# Refining a Minibinder Against UPF0102 Protein CEE37_08150, One Design at a Time

The target is UPF0102 protein CEE37_08150, from Bacteria.

Target sequence: MNPSTRDIGNEAEGQAAQYLQNKGYRIIVRNYRIRFAEIDIIAQKDDVLVFCEVKSSRFSGESHPEIRVGHKKQIKIAKCAQSFLVENRPSFDSCRFDIISVKLVRGETVVEHFENAFWPPDGWDD

Starting design, a minibinder of 66 residues: MLKEITFEEALKIANLSEDELLEKVEASANGKFRYMMKAEYEGKEYVVIFKERKGKIKAYAFELKR

Co-folded model of the target and the binder:
Amino acid sequence: MNPSTRDIGNEAEGQAAQYLQNKGYRIIVRNYRIRFAEIDIIAQKDDVLVFCEVKSSRFSGESHPEIRVGHKKQIKIAKCAQSFLVENRPSFDSCRFDIISVKLVRGETVVEHFENAFWPPDGWDD
Amino acid sequence: MLKEITFEEALKIANLSEDELLEKVEASANGKFRYMMKAEYEGKEYVVIFKERKGKIKAYAFELKR
């Protein structure tokens, strides 16, 4: 039996994917990449397509700093999402960008899901 | 390529009235006016984006083409 995937450091992303599945999302793809960008998880629930950024912290306390994605990262994620839509032509009505925070609190994994957490920048090539 | 378009053009591409857009924004918003959707217009597929910026509604579209 080969448990190598747990040793590659996929704990937070795997936990985010499991969280989404437990909430009724279908995982379409993980680690979707283009030359200069990656989306951690692309998932879908009903007719809503969701592009997820996974944030992890080895912080063991219960406090949460404000969750955000920097402007340059938002541009990269938006371009990557655009590439996914063009290449894969998925069926959907609407889409959004979410953040999933995965933290270790008192030895327990805590997952928080921030829906519609960020937006593609207006001038993504400026 | 993301292209800024007029609000009227965006509604036309999205095949939405202003009231319909407001309903969709309210259903999906977390206190902000922002919404992205797939649309078909004149035989082509688009993603249409509506968002508020500095008190104004901005709209964008990009064509999904191979």
């Amino acid at each position: 039996m080969n448990p190598s995937t747990r040793d590659i450091g996929n704990e937070a992303e795997g936990q985010a994917a499991q969280y989404l599945q437990n909430k009724g999302y279908r995982i379409i793809v993980r680690n979707y990449r283009i030359r200069f960008a990656e989306i951690d998880i692309i998932a879908q629930k009903d007719d809503v397509l969701v592009f997820c950024e996974v944030k992890s912290s080895r912080f063991s306390g219960e406090s949460h700093p404000e969750i955000r994605v920097g402007h340059k990262k938002q541009i990269k994620i938006a371009k990557c999402a655009q590439s996914f839509l063009v290449e894969n032509r998925p069926s959907f009505d609407s889409c959004r960008f979410d953040i999933i925070s995965v933290k270790l609190v008192r030895g327990e994994t805590v997952v928080e899901h921030f829906e519609n957490a960020f937006w593609p920048p207006d001038g993504w090539d400026d | 390529m993301l292209k800024e378009i007029t609000f009227e053009e965006a509604l036309k591409i999205a095949n939405l009235s202003e009231d319909e857009l407001l309903e969709k924004v309210e259903a999906s918003a977390n206190g902000k006016f922002r919404y992205m959707m797939k649309a078909e217009y004149e035989g082509k597929e688009y993603v249409v984006i509506f968002k508020e910026r500095k008190g104004k509604i901005k709209a964008y579209a990009f064509e999904l083409k191979r």

Every structure and every effect on binding described here was computed by a structural model; the effects are plausible, but none has been verified by measurement.

## 1. L2→W + N30→K

Both replacements were in binder loops. L2, near the start of the chain, packed on the target's W124, while N30, just after helix 2, only grazed the target's E115 and N116. The first put a large aromatic side chain in place of a smaller greasy one; the second added a positive charge.

Predicted binding was essentially unchanged, so the starting design remained the best design so far. W2 kept W124 and gained contact with the target's D125, along with hydrogen bonds to Q82 and D125, but K30 had no lasting contact. The extra contacts at W2 evidently did not add up to a predicted gain for the pair.

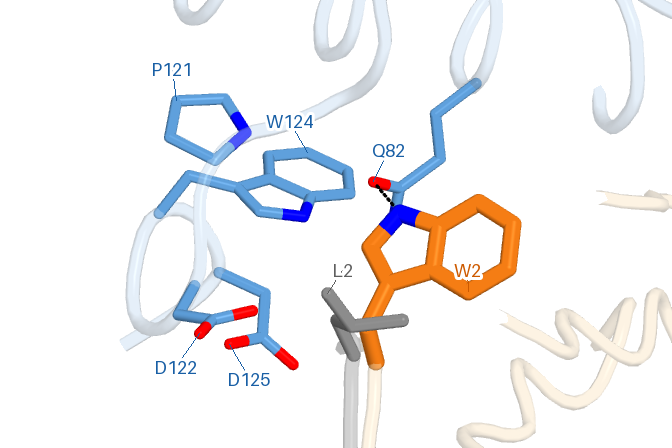
Close-up of L2→W, with the old side chain in gray, the new one in orange and target residues Q82, P121, D122, W124 and D125 in blue. These views use one predicted model apiece and draw its polar contacts as dashes; the text follows the consensus of the predictions, so the two can differ.

## 2. S28→D

S28 sat in the binder's helix 2, where its backbone made a hydrogen bond to the target's N116. The replacement swapped a small polar side chain for a negatively charged one.

This design came out level with the starting design in the prediction, and the replacement was not kept. D28 lost the hydrogen bond to N116 and held no steady contact of its own. That suggests the single bond counted for little in the prediction.

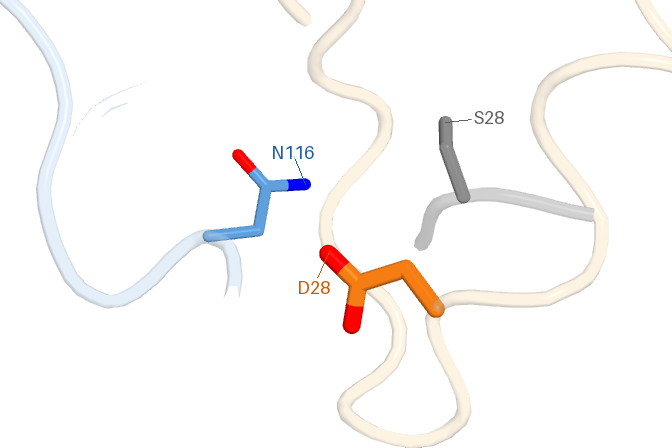
Close-up of S28→D near the target's N116, with the old binder laid onto the new pose.

## 3. Y35→W + L64→S

Y35, in the binder's strand 1, packed on the target's S94. L64, in the loop near the end of the chain, packed on the target's L85 and R89, and its backbone hydrogen-bonded to R89. One replacement enlarged an aromatic side chain; the other exchanged a greasy side chain for a small polar one.

The pair was computed to be strongly unfavorable, far behind the starting design, which stayed in place. The model could not settle on a reliable placement for the binder, so no new contacts can be read. Loss of greasy surface at position 64 may have contributed, but the two replacements were not separated.

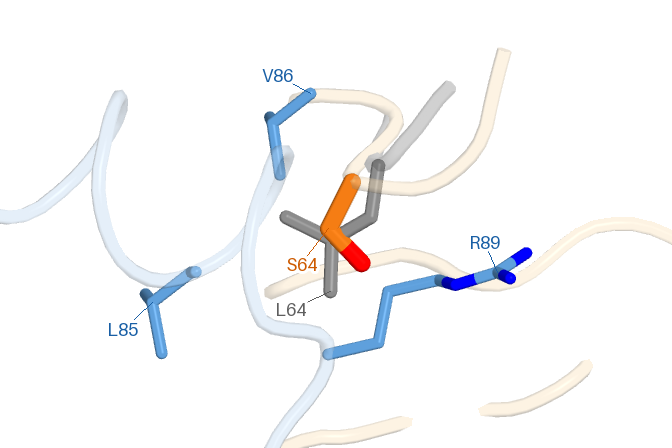
Close-up of L64→S, with target residues L85, V86 and R89 drawn.

## 4. M36→L + Y60→K

M36, in the middle of strand 1, packed on the target's C95, F97, W119 and P120, and its backbone paired with that of C95. Y60, in strand 3, hydrogen-bonded to the target's D122. The replacements put a differently shaped greasy side chain at 36 and a positive charge at 60.

The design was predicted to impair binding, and neither replacement was carried forward. L36 kept the backbone pairing but touched only C95 and P120, while K60 formed a salt bridge with D122. The likeliest reason is the lost greasy contact with F97 and W119, which the new salt bridge did not offset.

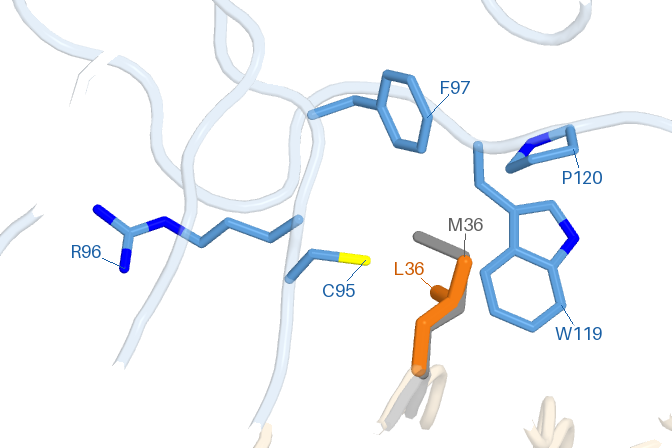
Close-up of M36→L, with target residues C95, R96, F97, W119 and P120 drawn.

## 5. S28→M + N30→S

This design returned to two positions at the end of helix 2 and in the loop after it. In the starting design, S28 made a backbone hydrogen bond to the target's N116, and N30 only brushed E115 and N116. Now position 28 received a long, greasy side chain and position 30 a small polar one.

The pair was predicted to improve binding and became the best design so far. M28 packed on the target's R96 and N116, and S30 both packed on N116 and hydrogen-bonded to it. A plausible reason is that a long side chain at 28 covered more of the target while a compact one at 30 fitted close to N116, though the two were not tested apart.

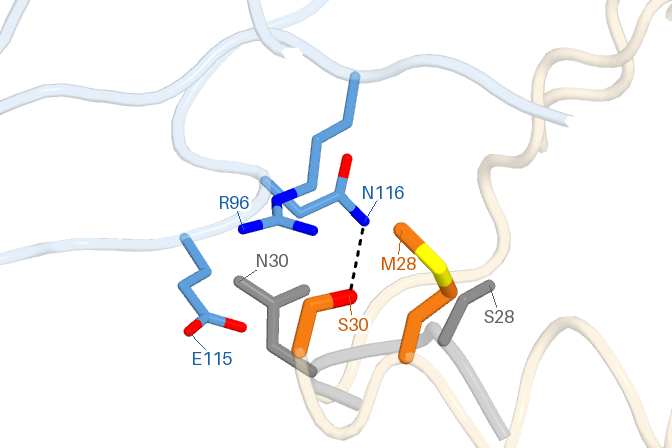
Close-up of S28→M + N30→S, with target residues R96, E115 and N116 drawn.

## 6. M1→T + M28→N + L64→Y

M1, at the start of the binder, lightly touched the target's Q82 and D125. M28 packed on R96 and N116, and L64 packed on L85. The three replacements brought in a small polar side chain, a shorter polar one and a larger aromatic one.

Together they came out behind in the prediction, and the best design so far was retained. T1 touched the same residues as before, and Y64 packed on both L85 and R89, but N28 only grazed E115 and N116. The binder's K38 also lost a hydrogen bond to the backbone of the target's P90. Lost packing at position 28 may explain part of the drop, but no single replacement can be blamed.

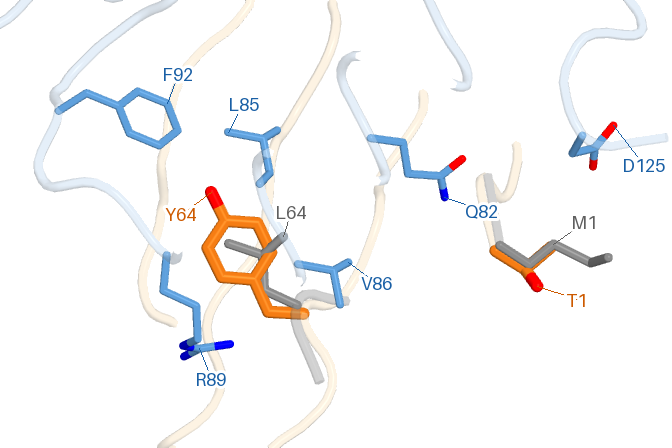
Close-up of L64→Y + M1→T, with target residues Q82, L85, V86, R89, F92 and D125 drawn.

## 7. Y35→H

Y35, in strand 1, still packed on the target's S94. Histidine kept a ring at this position, but a smaller and more polar one.

Tested alone, this replacement was computed to be unfavorable, and Y35 stayed. H35 made only slight contact with S94 and W119. Nearby, M28 lost its packing on R96, and S30 lost its contacts with N116. The smaller side chain probably covered S94 less well.

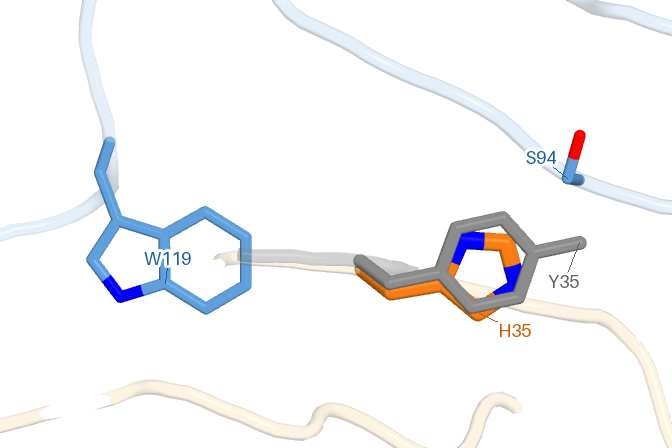
Close-up of Y35→H, with target residues S94 and W119 drawn.

## 8. R34→E + M36→W

These neighbors in strand 1 both faced the target. R34 hydrogen-bonded to the backbone of N116 and packed on N116, F118 and W119. M36 packed on C95, F97 and P120 and paired with the backbone of C95. The replacements reversed a charge and introduced a bulky aromatic side chain.

Predicted binding was reduced, so both original residues stayed. E34 kept only its packing on W119, whereas W36 kept its old contacts and added W119 and W124. The broader contact at 36 did not rescue the design; the hydrogen bond lost at 34 is one likely cost, though the pair leaves the source of the decline open.

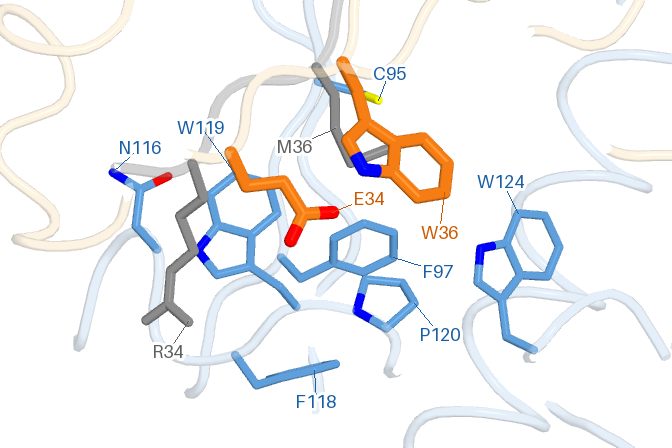
Close-up of M36→W + R34→E, with target residues C95, F97, N116, F118, W119, P120 and W124 drawn.

## 9. K65→P

K65, in the binder's final loop, lay near the target's V86 and R89 but had little contact with either. The replacement removed a positive charge and put in a compact, nonpolar side chain.

This single replacement came out ahead in the prediction and was carried forward. P65 packed on V86, and its backbone hydrogen-bonded to R89. A nonpolar side chain probably suited V86 better, and removing the lysine also took a positive charge away from positively charged R89.

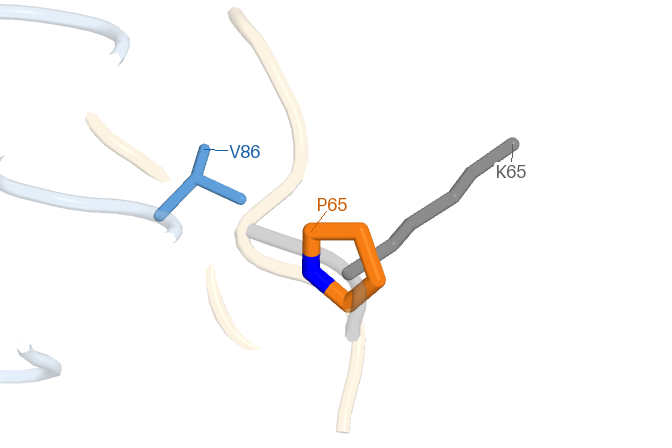
Close-up of K65→P, with target residue V86 drawn.

## 10. A29→G

A29 sat in the loop between M28 and S30 and had no steady contact with the target. Glycine removed its small side chain.

Predicted binding held steady, and the best design so far was left as it was. G29 also touched nothing, although M28 beside it lost its packing on R96. The contacts offer no clear reason why that loss carried so little weight.

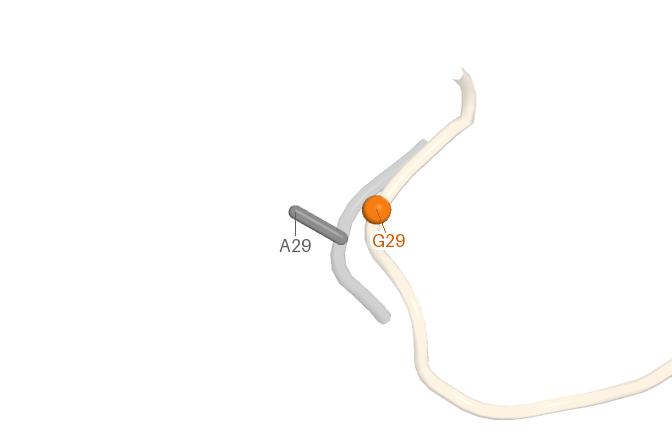
Close-up of A29→G, where no target residue is close enough to be drawn.

## 11. K12→R + V25→A

K12 in helix 1 and V25 in helix 2 both lay away from the target. One replacement kept the positive charge; the other trimmed a greasy side chain.

The pair was predicted to impair binding and was not kept. Neither new residue touched the target, but S30 lost its hydrogen bond to N116, and M28 packed against V48 within the binder. The smaller side chain at 25 might have loosened the binder's own packing, but the contacts do not establish this.

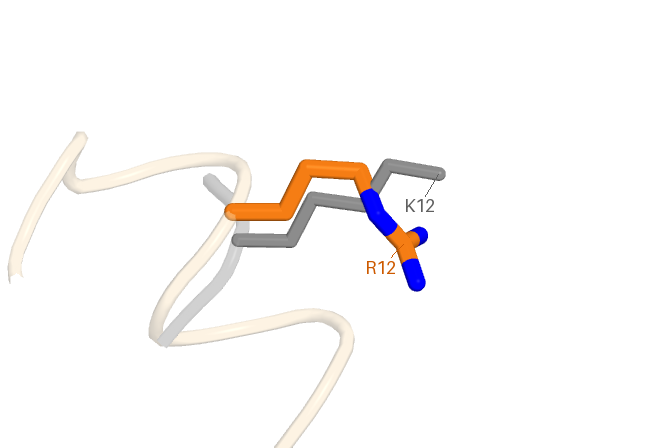
Close-up of K12→R, where no target residue is close enough to be drawn.

## 12. F62→M

F62, in strand 3, packed on the target's Q82 and W124. Methionine stayed greasy but gave up the aromatic ring.

The replacement came out behind in the prediction, so F62 remained. M62 still packed on Q82 but no longer on W124. Contacts also disappeared at K51, R53 and Y60, including hydrogen bonds to P120 and D122. An aromatic ring was probably a better partner for W124.

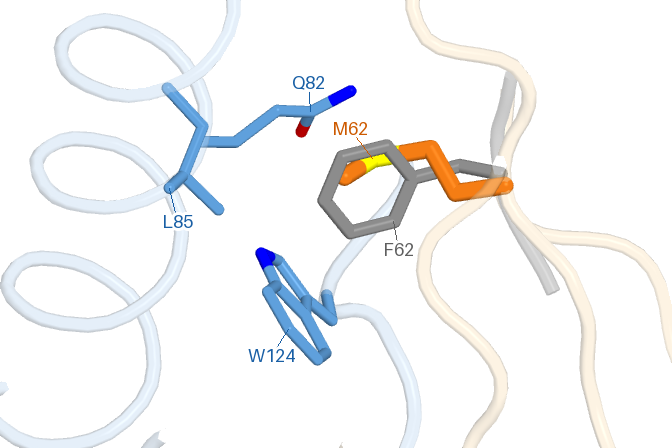
Close-up of F62→M, with target residues Q82, L85 and W124 drawn.

## 13. A29→G + R34→N + K51→I

A29 had no target contact. R34 hydrogen-bonded to the backbone of N116 and packed on N116, F118 and W119. K51, in strand 2, packed on W119, hydrogen-bonded to the backbone of P120 and formed a salt bridge with D122. The design combined the earlier glycine with a shorter, uncharged side chain at 34 and a greasy one at 51.

The combination was predicted to improve binding and became the best design so far. N34 still hydrogen-bonded to N116 and packed on W119, while I51 packed on W119 and P120. The binder's R53 gained hydrogen bonds to the backbones of P120 and P121, although Y60 lost its bond to D122. Greasy I51 probably suited W119 and P120, but the gain belongs to the set.

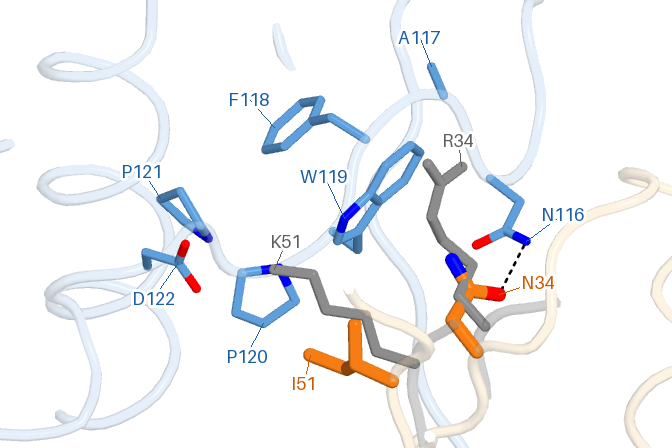
Close-up of R34→N + K51→I, with target residues N116, A117, F118, W119, P120, P121 and D122 drawn.

## 14. R53→Y + F62→Y + L64→Y

R53, in strand 2, packed on P121 and D122, hydrogen-bonded to the backbones of P120 and P121, and formed a salt bridge with D122. F62 packed on Q82, L85 and V86. L64 packed on L85, V86 and R89, with a backbone hydrogen bond to R89. All three became tyrosine.

Predicted binding was reduced, and none of the tyrosines was kept. Y53 retained much of its contact but not the salt bridge, Y62 lost L85, and Y64 lost V86 and the backbone bond. The binder's K58 did form a new salt bridge with D122. The missing charge at 53 and the added polarity at 62 and 64 are possible causes that this design could not separate.

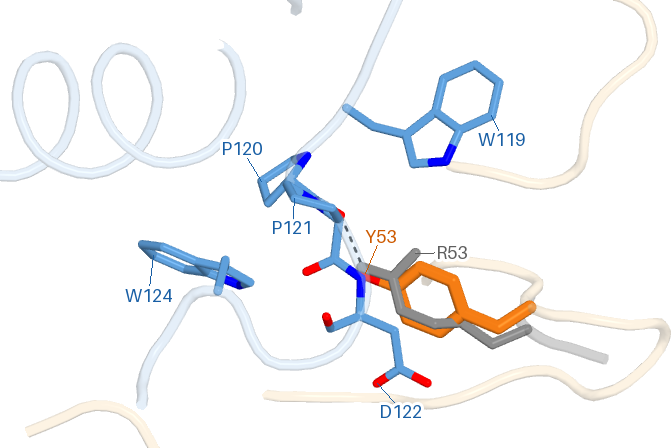
Close-up of R53→Y, with target residues W119, P120, P121, D122 and W124 drawn.

## 15. Y35→T + E63→M

Y35 packed on S94, and E63, in strand 3, lightly touched V86. The first replacement put a small side chain in place of an aromatic one, and the second exchanged a negative charge for a greasy side chain.

The design was computed to be unfavorable, leaving the best design so far in place. T35 only skimmed W119, and M63 touched V86 no more than before. M28 lost R96, while S30 and N34 lost their hydrogen bonds to N116. As with histidine, the smaller side chain at 35 probably covered the target less well, though E63→M was changed too.

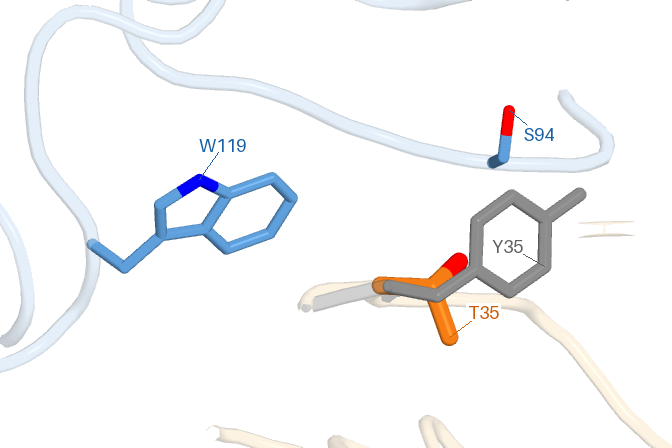
Close-up of Y35→T, with target residues S94 and W119 drawn.

## 16. L22→A + F33→Y

L22, in helix 2, and F33, in the loop before strand 1, had no steady contact with the target. One replacement shortened a greasy side chain, and the other added a polar group to an aromatic ring.

The pair came out ahead in the prediction and was carried forward. Neither new residue touched the target. Elsewhere, M28 regained a backbone hydrogen bond to N116 and K58 formed a salt bridge with D122, but S30 and N34 lost their hydrogen bonds to N116, and I51 lost W119. These mixed changes do not clearly explain the gain.

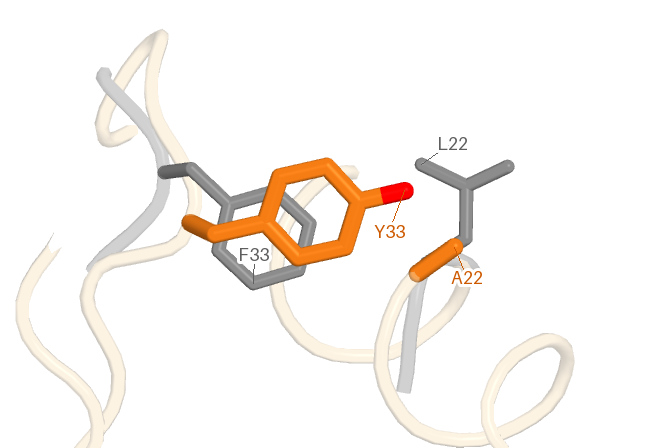
Close-up of L22→A + F33→Y, where no target residue is close enough to be drawn.

## The final design

The last design was the best overall, and it was predicted to bind far better than the starting design. It carried L22→A, S28→M, A29→G, N30→S, F33→Y, R34→N, K51→I and K65→P.

Final design: MLKEITFEEALKIANLSEDELAEKVEAMGSGKYNYMMKAEYEGKEYVVIFIERKGKIKAYAFELPR

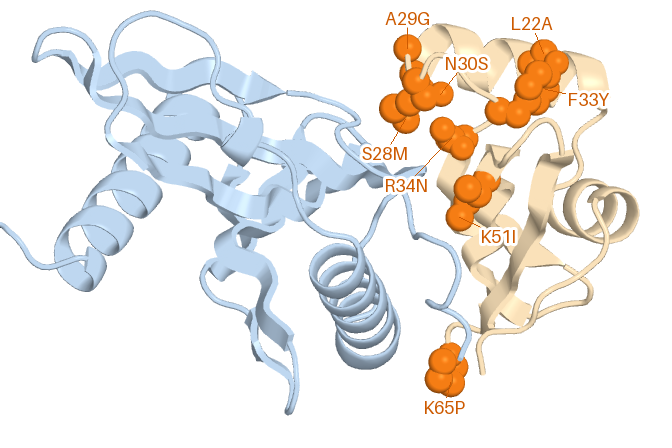
The whole final complex, with the target in pale blue, the binder in pale orange, and the side chains that differ from the start shown as orange spheres.

## What this target wants from a binder

The predictions favor a greasy and aromatic patch at the binder's end, facing the target's Q82, L85, V86 and W124. Position 62 favors phenylalanine: methionine alone was worse, and tyrosine appeared only in a losing set. Position 64 seems to suit leucine, though serine and tyrosine were tested only alongside other changes. At 65, proline alone beat lysine, so a positive charge near R89 is best avoided there.

Along strand 1, tyrosine at 35 is the safest choice against S94. Histidine alone was worse, and tryptophan and threonine both failed in company. Methionine at 36 suits C95 and F97, while leucine and tryptophan belonged to weaker pairs. Position 34 accepted asparagine within a winning set, whereas glutamate fell within a losing one.

Near N116, a long greasy side chain at 28 and a small polar one at 30 were favored together. Around P120 and D122, the predictions support greasy isoleucine at 51 with positively charged arginine kept at 53, but neither choice was isolated. A salt bridge to D122 was no guarantee of success, as K60 showed. Finally, residues away from the interface also shifted the predictions, so they deserve testing even when the contacts cannot explain their effect.